# Designing an antibody Fv against a STAS domain-containing protein

Target, a STAS domain-containing protein from Gammaproteobacteria: MSGARIVKRQQDELRVEGDLVFETVGPLLSEGVSLFGGGSRITIDLAGVGAIDSAGVALLLEWLSRARERGCSIAFRDVPDALWRIARLSNLDSLLPVAD

Starting Fv, numbered sequentially along each chain: VH: EVQLQESGPSLVKPSQTLSLTCSVTGDSNTNVKSSWIRKFPGNKLEYMGYIFSEDNTNYHPSLKSRISITRDTSKNQYYLQLNSVTTEDTATYYCARGQLRYWGQGTSVTVSS VL: DIVLTQSPATLSVTPGDSVSLSCRASQSVDMFLHWYQQKSHESPRLLIKYATYLRSGIPSRFSGSGSGTDFTLSINSVETEDFGMYFCQQSESDPKTFGGGTKLEIK

All structures and effects described here come from computational prediction and may not reflect real binding.

## 1. VL M31Q

When introduced into this binder, VL M31Q has no appreciable effect on predicted binding. Met31 in CDR-L1 lies against target Trp84 and Arg88, while the more polar Gln keeps only Arg88, at little apparent cost. Met stays.

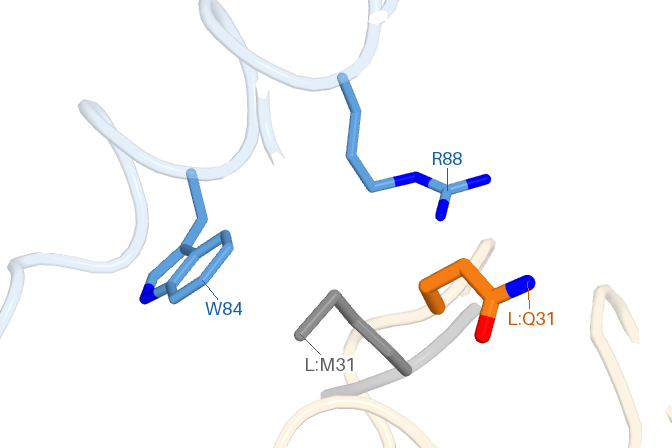
VL M31Q beside target Trp84 and Arg88, with the old side chain gray, the new one orange and target residues blue. These views use one predicted model apiece and draw its polar contacts as dashes; the discussion ignores those that don't recur across predictions.

## 2. VH G98D

Introduced into the working design, VH G98D produces a large loss in predicted binding. Gly98 in CDR-H3 only grazes target Asp78, and with Asp the complex cannot be modelled reliably. Repulsion between neighboring carboxylates is a likely cause. Gly stays.

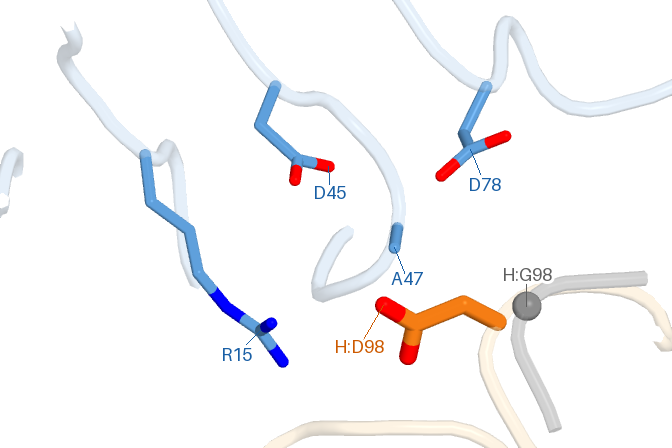
VH G98D with target Arg15, Asp45, Ala47 and Asp78.

## 3. VH F52W/VH G98D/VL D30G

Predicted affinity following VH F52W/VH G98D/VL D30G turns out far lower, with no dependable pose. In the working design, VH Phe52 covers the target's Gly48–Val49–Gly50 loop and VL Asp30 pairs with target Arg88. G98D alone is already very damaging, so the other replacements cannot be judged. None is kept.

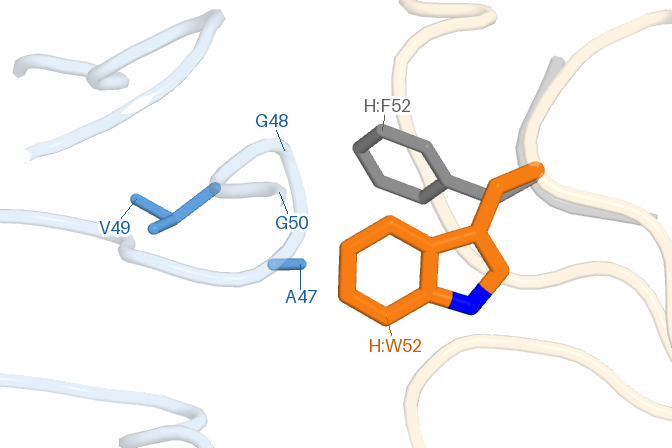
VH F52W, overlaid on the earlier pose, with target Ala47, Gly48, Val49 and Gly50.

## 4. VH G98T

The VH G98T variant is a keeper, predicted to bind far better. Thr rests against target Asp78, which Gly hardly reaches. Neighboring VH Gln99 trades its hydrogen bond to the backbone of target Asp78 for one to that of Asp81, and VL Asp30 gains packing with target Arg88. A small, branched side chain probably fills space and steadies the loop without the repulsion Asp would bring. This becomes the working design.

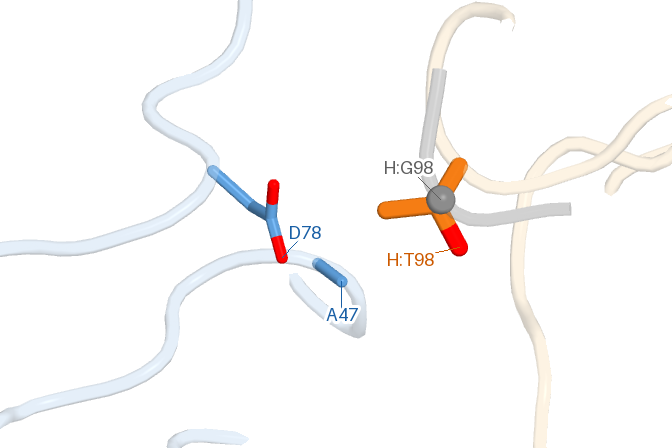
VH G98T with target Ala47 and Asp78.

## 5. VH S28Y/VL M31E/VL F32K

Relative to the working design, VH S28Y/VL M31E/VL F32K seems to strongly disfavor complex formation, and no trustworthy pose is predicted. VH Ser28 only brushes target Arg15, but VL Met31 and Phe32 together cover target Asp81, Trp84, Arg85 and Arg88. Putting charges against this helix may spoil the packing, though no single replacement can be blamed. All are dropped.

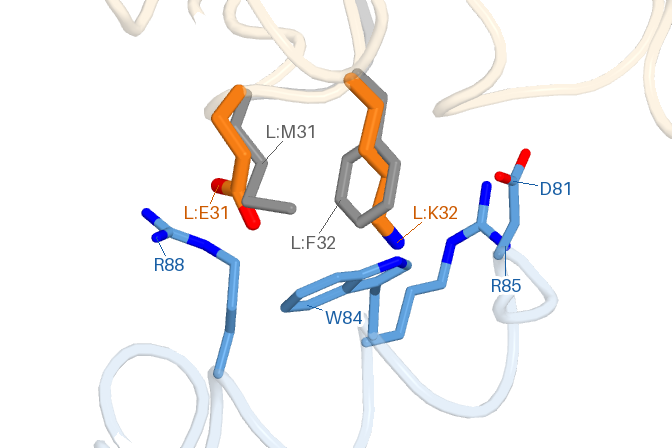
VL F32K and M31E, overlaid on the earlier pose, with target Asp81, Trp84, Arg85 and Arg88.

## 6. VH S28A

In this binder, VH S28A impairs predicted binding. Ser and Ala alike make only glancing contact with target Arg15, while elsewhere VL Asp30 loses its packing against target Arg88. The local contacts do not explain the loss. Ser stays.

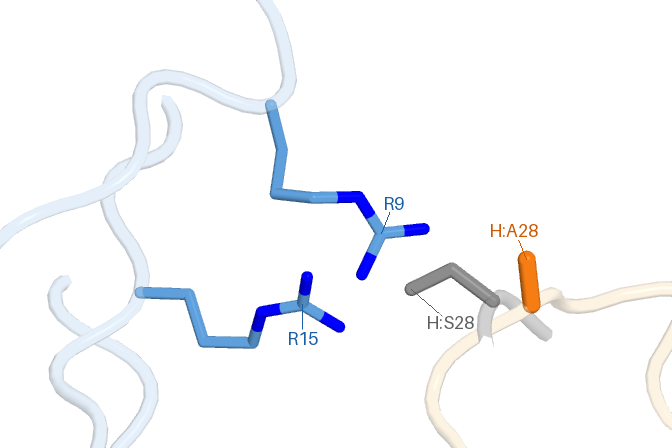
VH S28A with target Arg9 and Arg15.

## 7. VL F32R

Introduced into the working design, VL F32R produces a large loss in predicted binding, leaving the pose uncertain. Phe32 nestles among target Asp81, Trp84 and Arg85. Arg could in principle pair with Asp81, but it removes the ring and brings positive charge near Arg85, either of which may explain the loss. Phe stays.

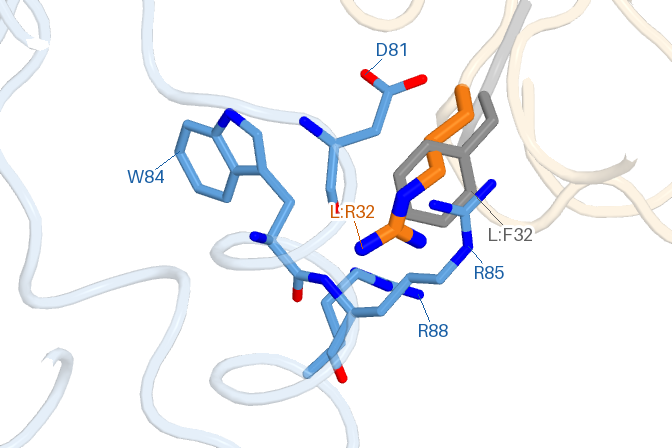
VL F32R, overlaid on the earlier pose, with target Asp81, Trp84, Arg85 and Arg88.

## 8. VL M31F

Predicted affinity following VL M31F turns out higher. Phe contacts target Trp84 and Arg88, just as Met does. Its rigid, flat ring probably fits the indole and the arginine better than flexible Met or Gln can. Phe31 joins the working design.

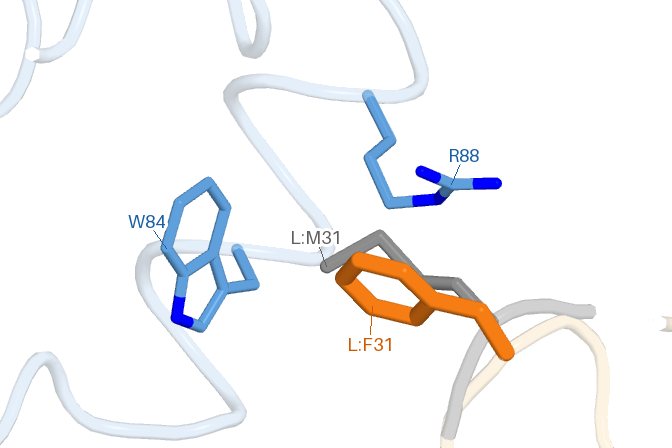
VL M31F with target Trp84 and Arg88.

## 9. VL E92D

The VL E92D variant brings no clear predicted gain or loss. Both residues hydrogen bond to target Arg85 through the CDR-L3 backbone, which may explain why side-chain length matters little. A new bond between VH Asn29 and target Arg15 brings no net benefit. Glu stays.

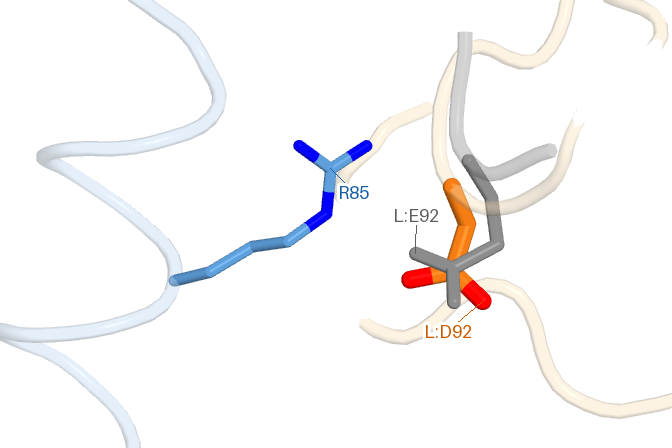
VL E92D with target Arg85.

## 10. VH K33R/VH R101K/VL Y53M

Relative to the working design, VH K33R/VH R101K/VL Y53M is predicted to favor complex formation. VH Lys33 has no persistent target contact, whereas Arg, longer and richer in hydrogen-bond donors, reaches the backbone of target Val49 and Gly50. VH Lys101 preserves the salt bridges to target Asp78 and Asp100. VL Met53 settles against target Trp84, where Tyr only skims Trp84 and Val98. Either new contact could contribute, but the credit cannot be divided. All three are carried forward.

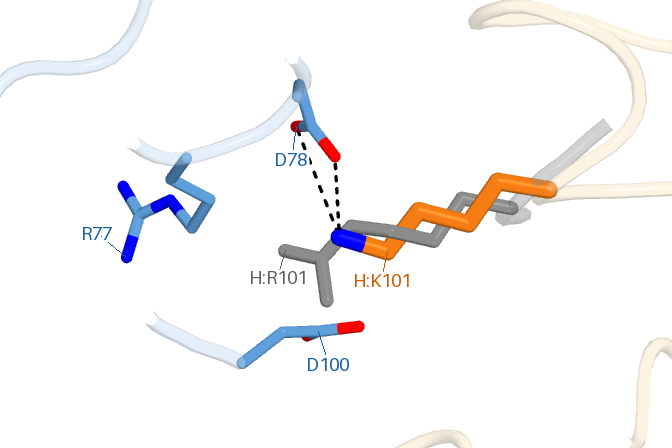
VH R101K with target Arg77, Asp78 and Asp100.

## 11. VL S91T

When introduced into this binder, VL S91T leaves predicted binding about the same. Thr retains the hydroxyl and, like Ser, hydrogen bonds to target Asp81 and, through its backbone, to Arg85. The extra methyl seems tolerated, and a new bond from the VH Asn31 backbone to target Arg15 gives no clear advantage. Ser stays.

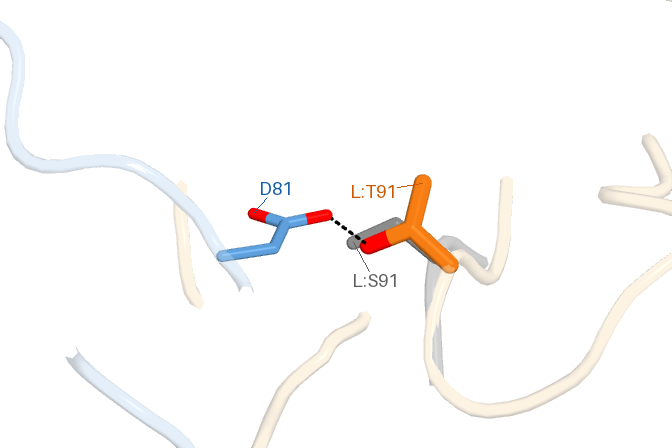
VL S91T with target Asp81.

## 12. VH N29Y/VH R33Y/VL F31I

Introduced into the working design, VH N29Y/VH R33Y/VL F31I produces a loss in predicted binding. VH Tyr29 gives up Asn's hydrogen bonds to target Arg9 and Arg15, instead bonding to Asp45 and lying across Arg15, Glu17, Ala47 and Gly48. VH Tyr33 loses Arg's bonds to the backbone of target Val49 and Gly50, and VL Ile31 keeps target Arg88 but not Trp84.

Elsewhere, VH Gln99 releases the target Val79 backbone, while VL Tyr50 gains packing with target Asp81 and VL Glu92 a salt bridge with Arg85. The lost hydrogen bonds may outweigh these gains, though no replacement is isolated. None is kept.

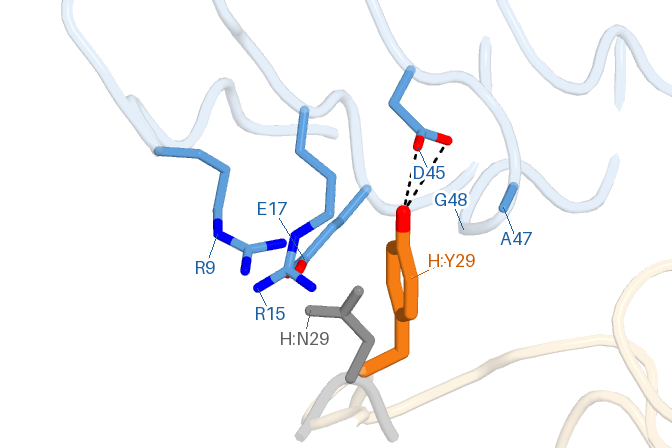
VH N29Y with target Arg9, Arg15, Glu17, Asp45, Ala47 and Gly48.

## 13. VH F52Y

Predicted affinity following VH F52Y turns out essentially unchanged. Tyr in CDR-H2 still covers target Gly48 to Gly50 and adds hydrogen bonds to the Gly48 and Gly50 backbone, while the VL Ser56 backbone gains one to target Asp100. The new bonds may only repay the cost of stripping water from polar groups. Phe stays.

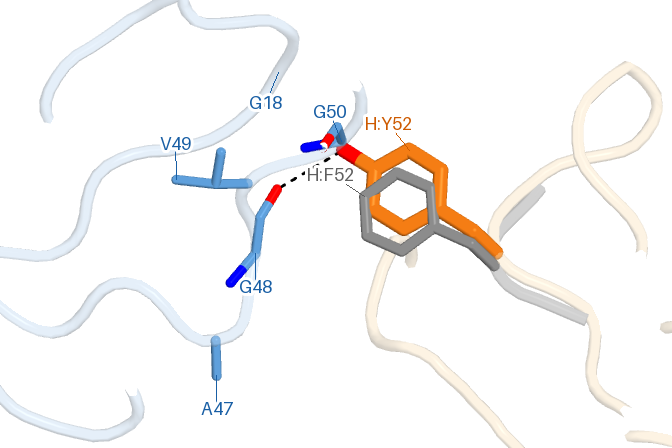
VH F52Y with target Gly18, Ala47, Gly48, Val49 and Gly50.

## 14. VH V32T

The VH V32T variant is predicted to bind about equally well. Val is only loosely in touch with target Arg15 and Ala47, while the similarly shaped Thr hydrogen bonds to Arg15. The backbones of VH Asn31 and VL Ser56 also gain bonds to target Arg15 and Asp100, respectively. These may simply substitute for bonds to water. Val stays.

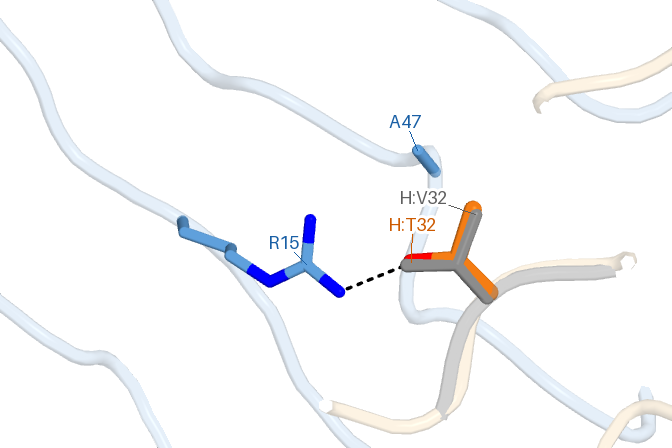
VH V32T with target Arg15 and Ala47.

## 15. VH N29K/VH F52L/VL F32Y

Relative to the working design, VH N29K/VH F52L/VL F32Y is predicted to strongly disfavor complex formation, with no reliable pose. VH Lys29 puts positive charge where Asn bonds to target Arg9 and Arg15. VH Leu52 removes the ring over target Gly48 to Gly50, and VL Tyr32 adds a hydroxyl where Phe meets target Asp81, Trp84 and Arg85. Any of these could be responsible, and all are dropped.

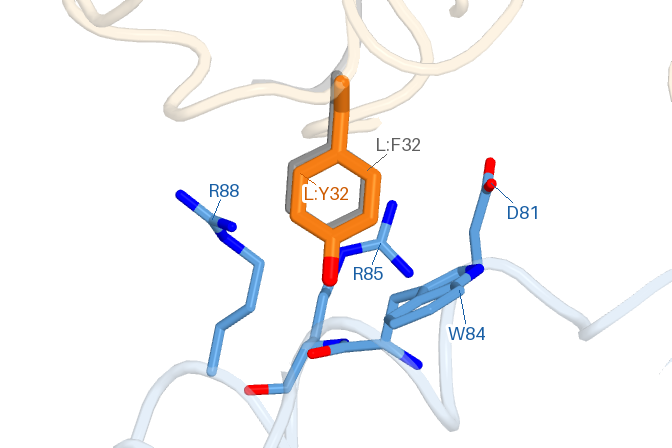
VL F32Y, overlaid on the earlier pose, with target Asp81, Trp84, Arg85 and Arg88.

## 16. VH T98P/VL Y50L/VL S91M

In this binder, VH T98P/VL Y50L/VL S91M severely impairs predicted binding. VH Pro98 contacts target Ala47 instead of Asp78. VL Leu50 keeps target Trp84 but loses Tyr's hydrogen bonds to Asp81 and the Val79 backbone. VL Met91 retains the backbone bond to target Arg85, but swaps Ser's bond to Asp81 for packing against Asp81 and Trp84.

VH Gln99 also loses hold of target Val79 and Pro80, and VL Phe31 of Trp84. New links from VL Lys96 to target Asp81 and from VL Ser56 to Asp100 do not compensate. Removing the hydroxyls around Asp81 is a plausible cause, though Pro may also distort CDR-H3. None is kept.

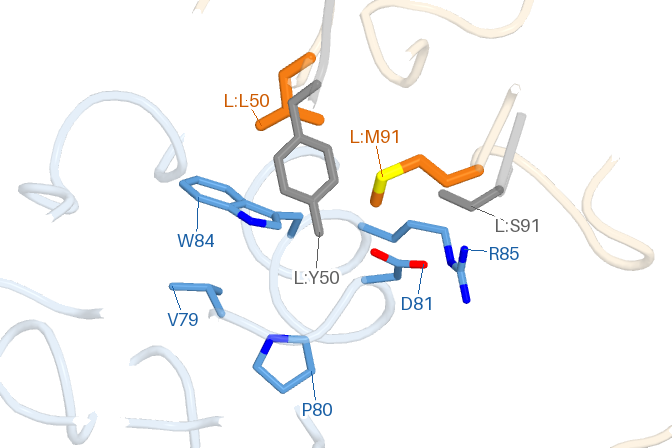
VL S91M and Y50L with target Val79, Pro80, Asp81, Trp84 and Arg85.

## What this target wants from a binder

The best design comes from variant 10 and carries VH K33R/G98T/R101K and VL M31F/Y53M. It has a confidently modelled interface and is predicted to bind far better than the start.

Final Fv: VH: EVQLQESGPSLVKPSQTLSLTCSVTGDSNTNVRSSWIRKFPGNKLEYMGYIFSEDNTNYHPSLKSRISITRDTSKNQYYLQLNSVTTEDTATYYCARTQLKYWGQGTSVTVSS VL: DIVLTQSPATLSVTPGDSVSLSCRASQSVDFFLHWYQQKSHESPRLLIKYATMLRSGIPSRFSGSGSGTDFTLSINSVETEDFGMYFCQQSESDPKTFGGGTKLEIK

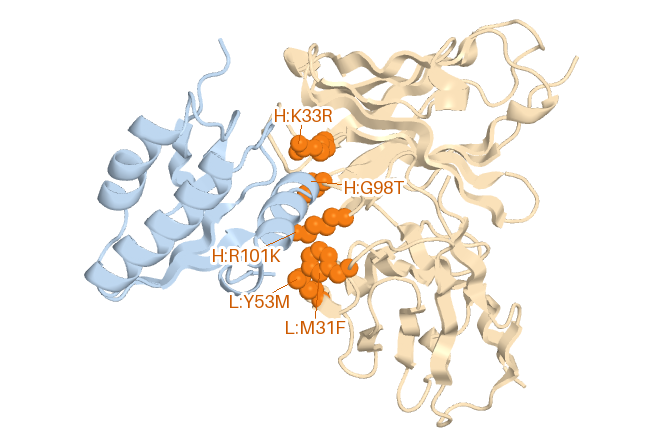
The final complex, with the target pale blue, the binder pale orange and side chains that differ from the start as orange spheres.

On the target helix bearing Asp81, Trp84, Arg85 and Arg88, the predictions favor Phe at VL 31 and 32, with VL Met53 alongside Trp84 and VL Asp30 pairing with Arg88. They favor keeping hydroxyls near Asp81, from VL Tyr50 and Ser or Thr at VL 91.

At the target loop from Asp78 to Pro80, they favor small, neutral Thr at VH 98, the largest single gain. VH Gln99 bonds to the nearby target backbone, and a positive side chain at VH 101 bridges target Asp78 and Asp100. The target's Gly48 to Gly50 loop suits Phe or Tyr at VH 52, with VH Arg33 bonding to its backbone, while VH Asn29 engages target Arg9 and Arg15.

The predictions argue against Asp at VH 98, Arg at VL 32 and Ala at VH 28. Less certainly, since these appear only in combinations, they discourage Lys at VL 32 or VH 29 and removing the hydroxyls at VL 50 and 91. Extra hydrogen bonds from Thr at VH 32 or Tyr at VH 52 bring no clear predicted gain.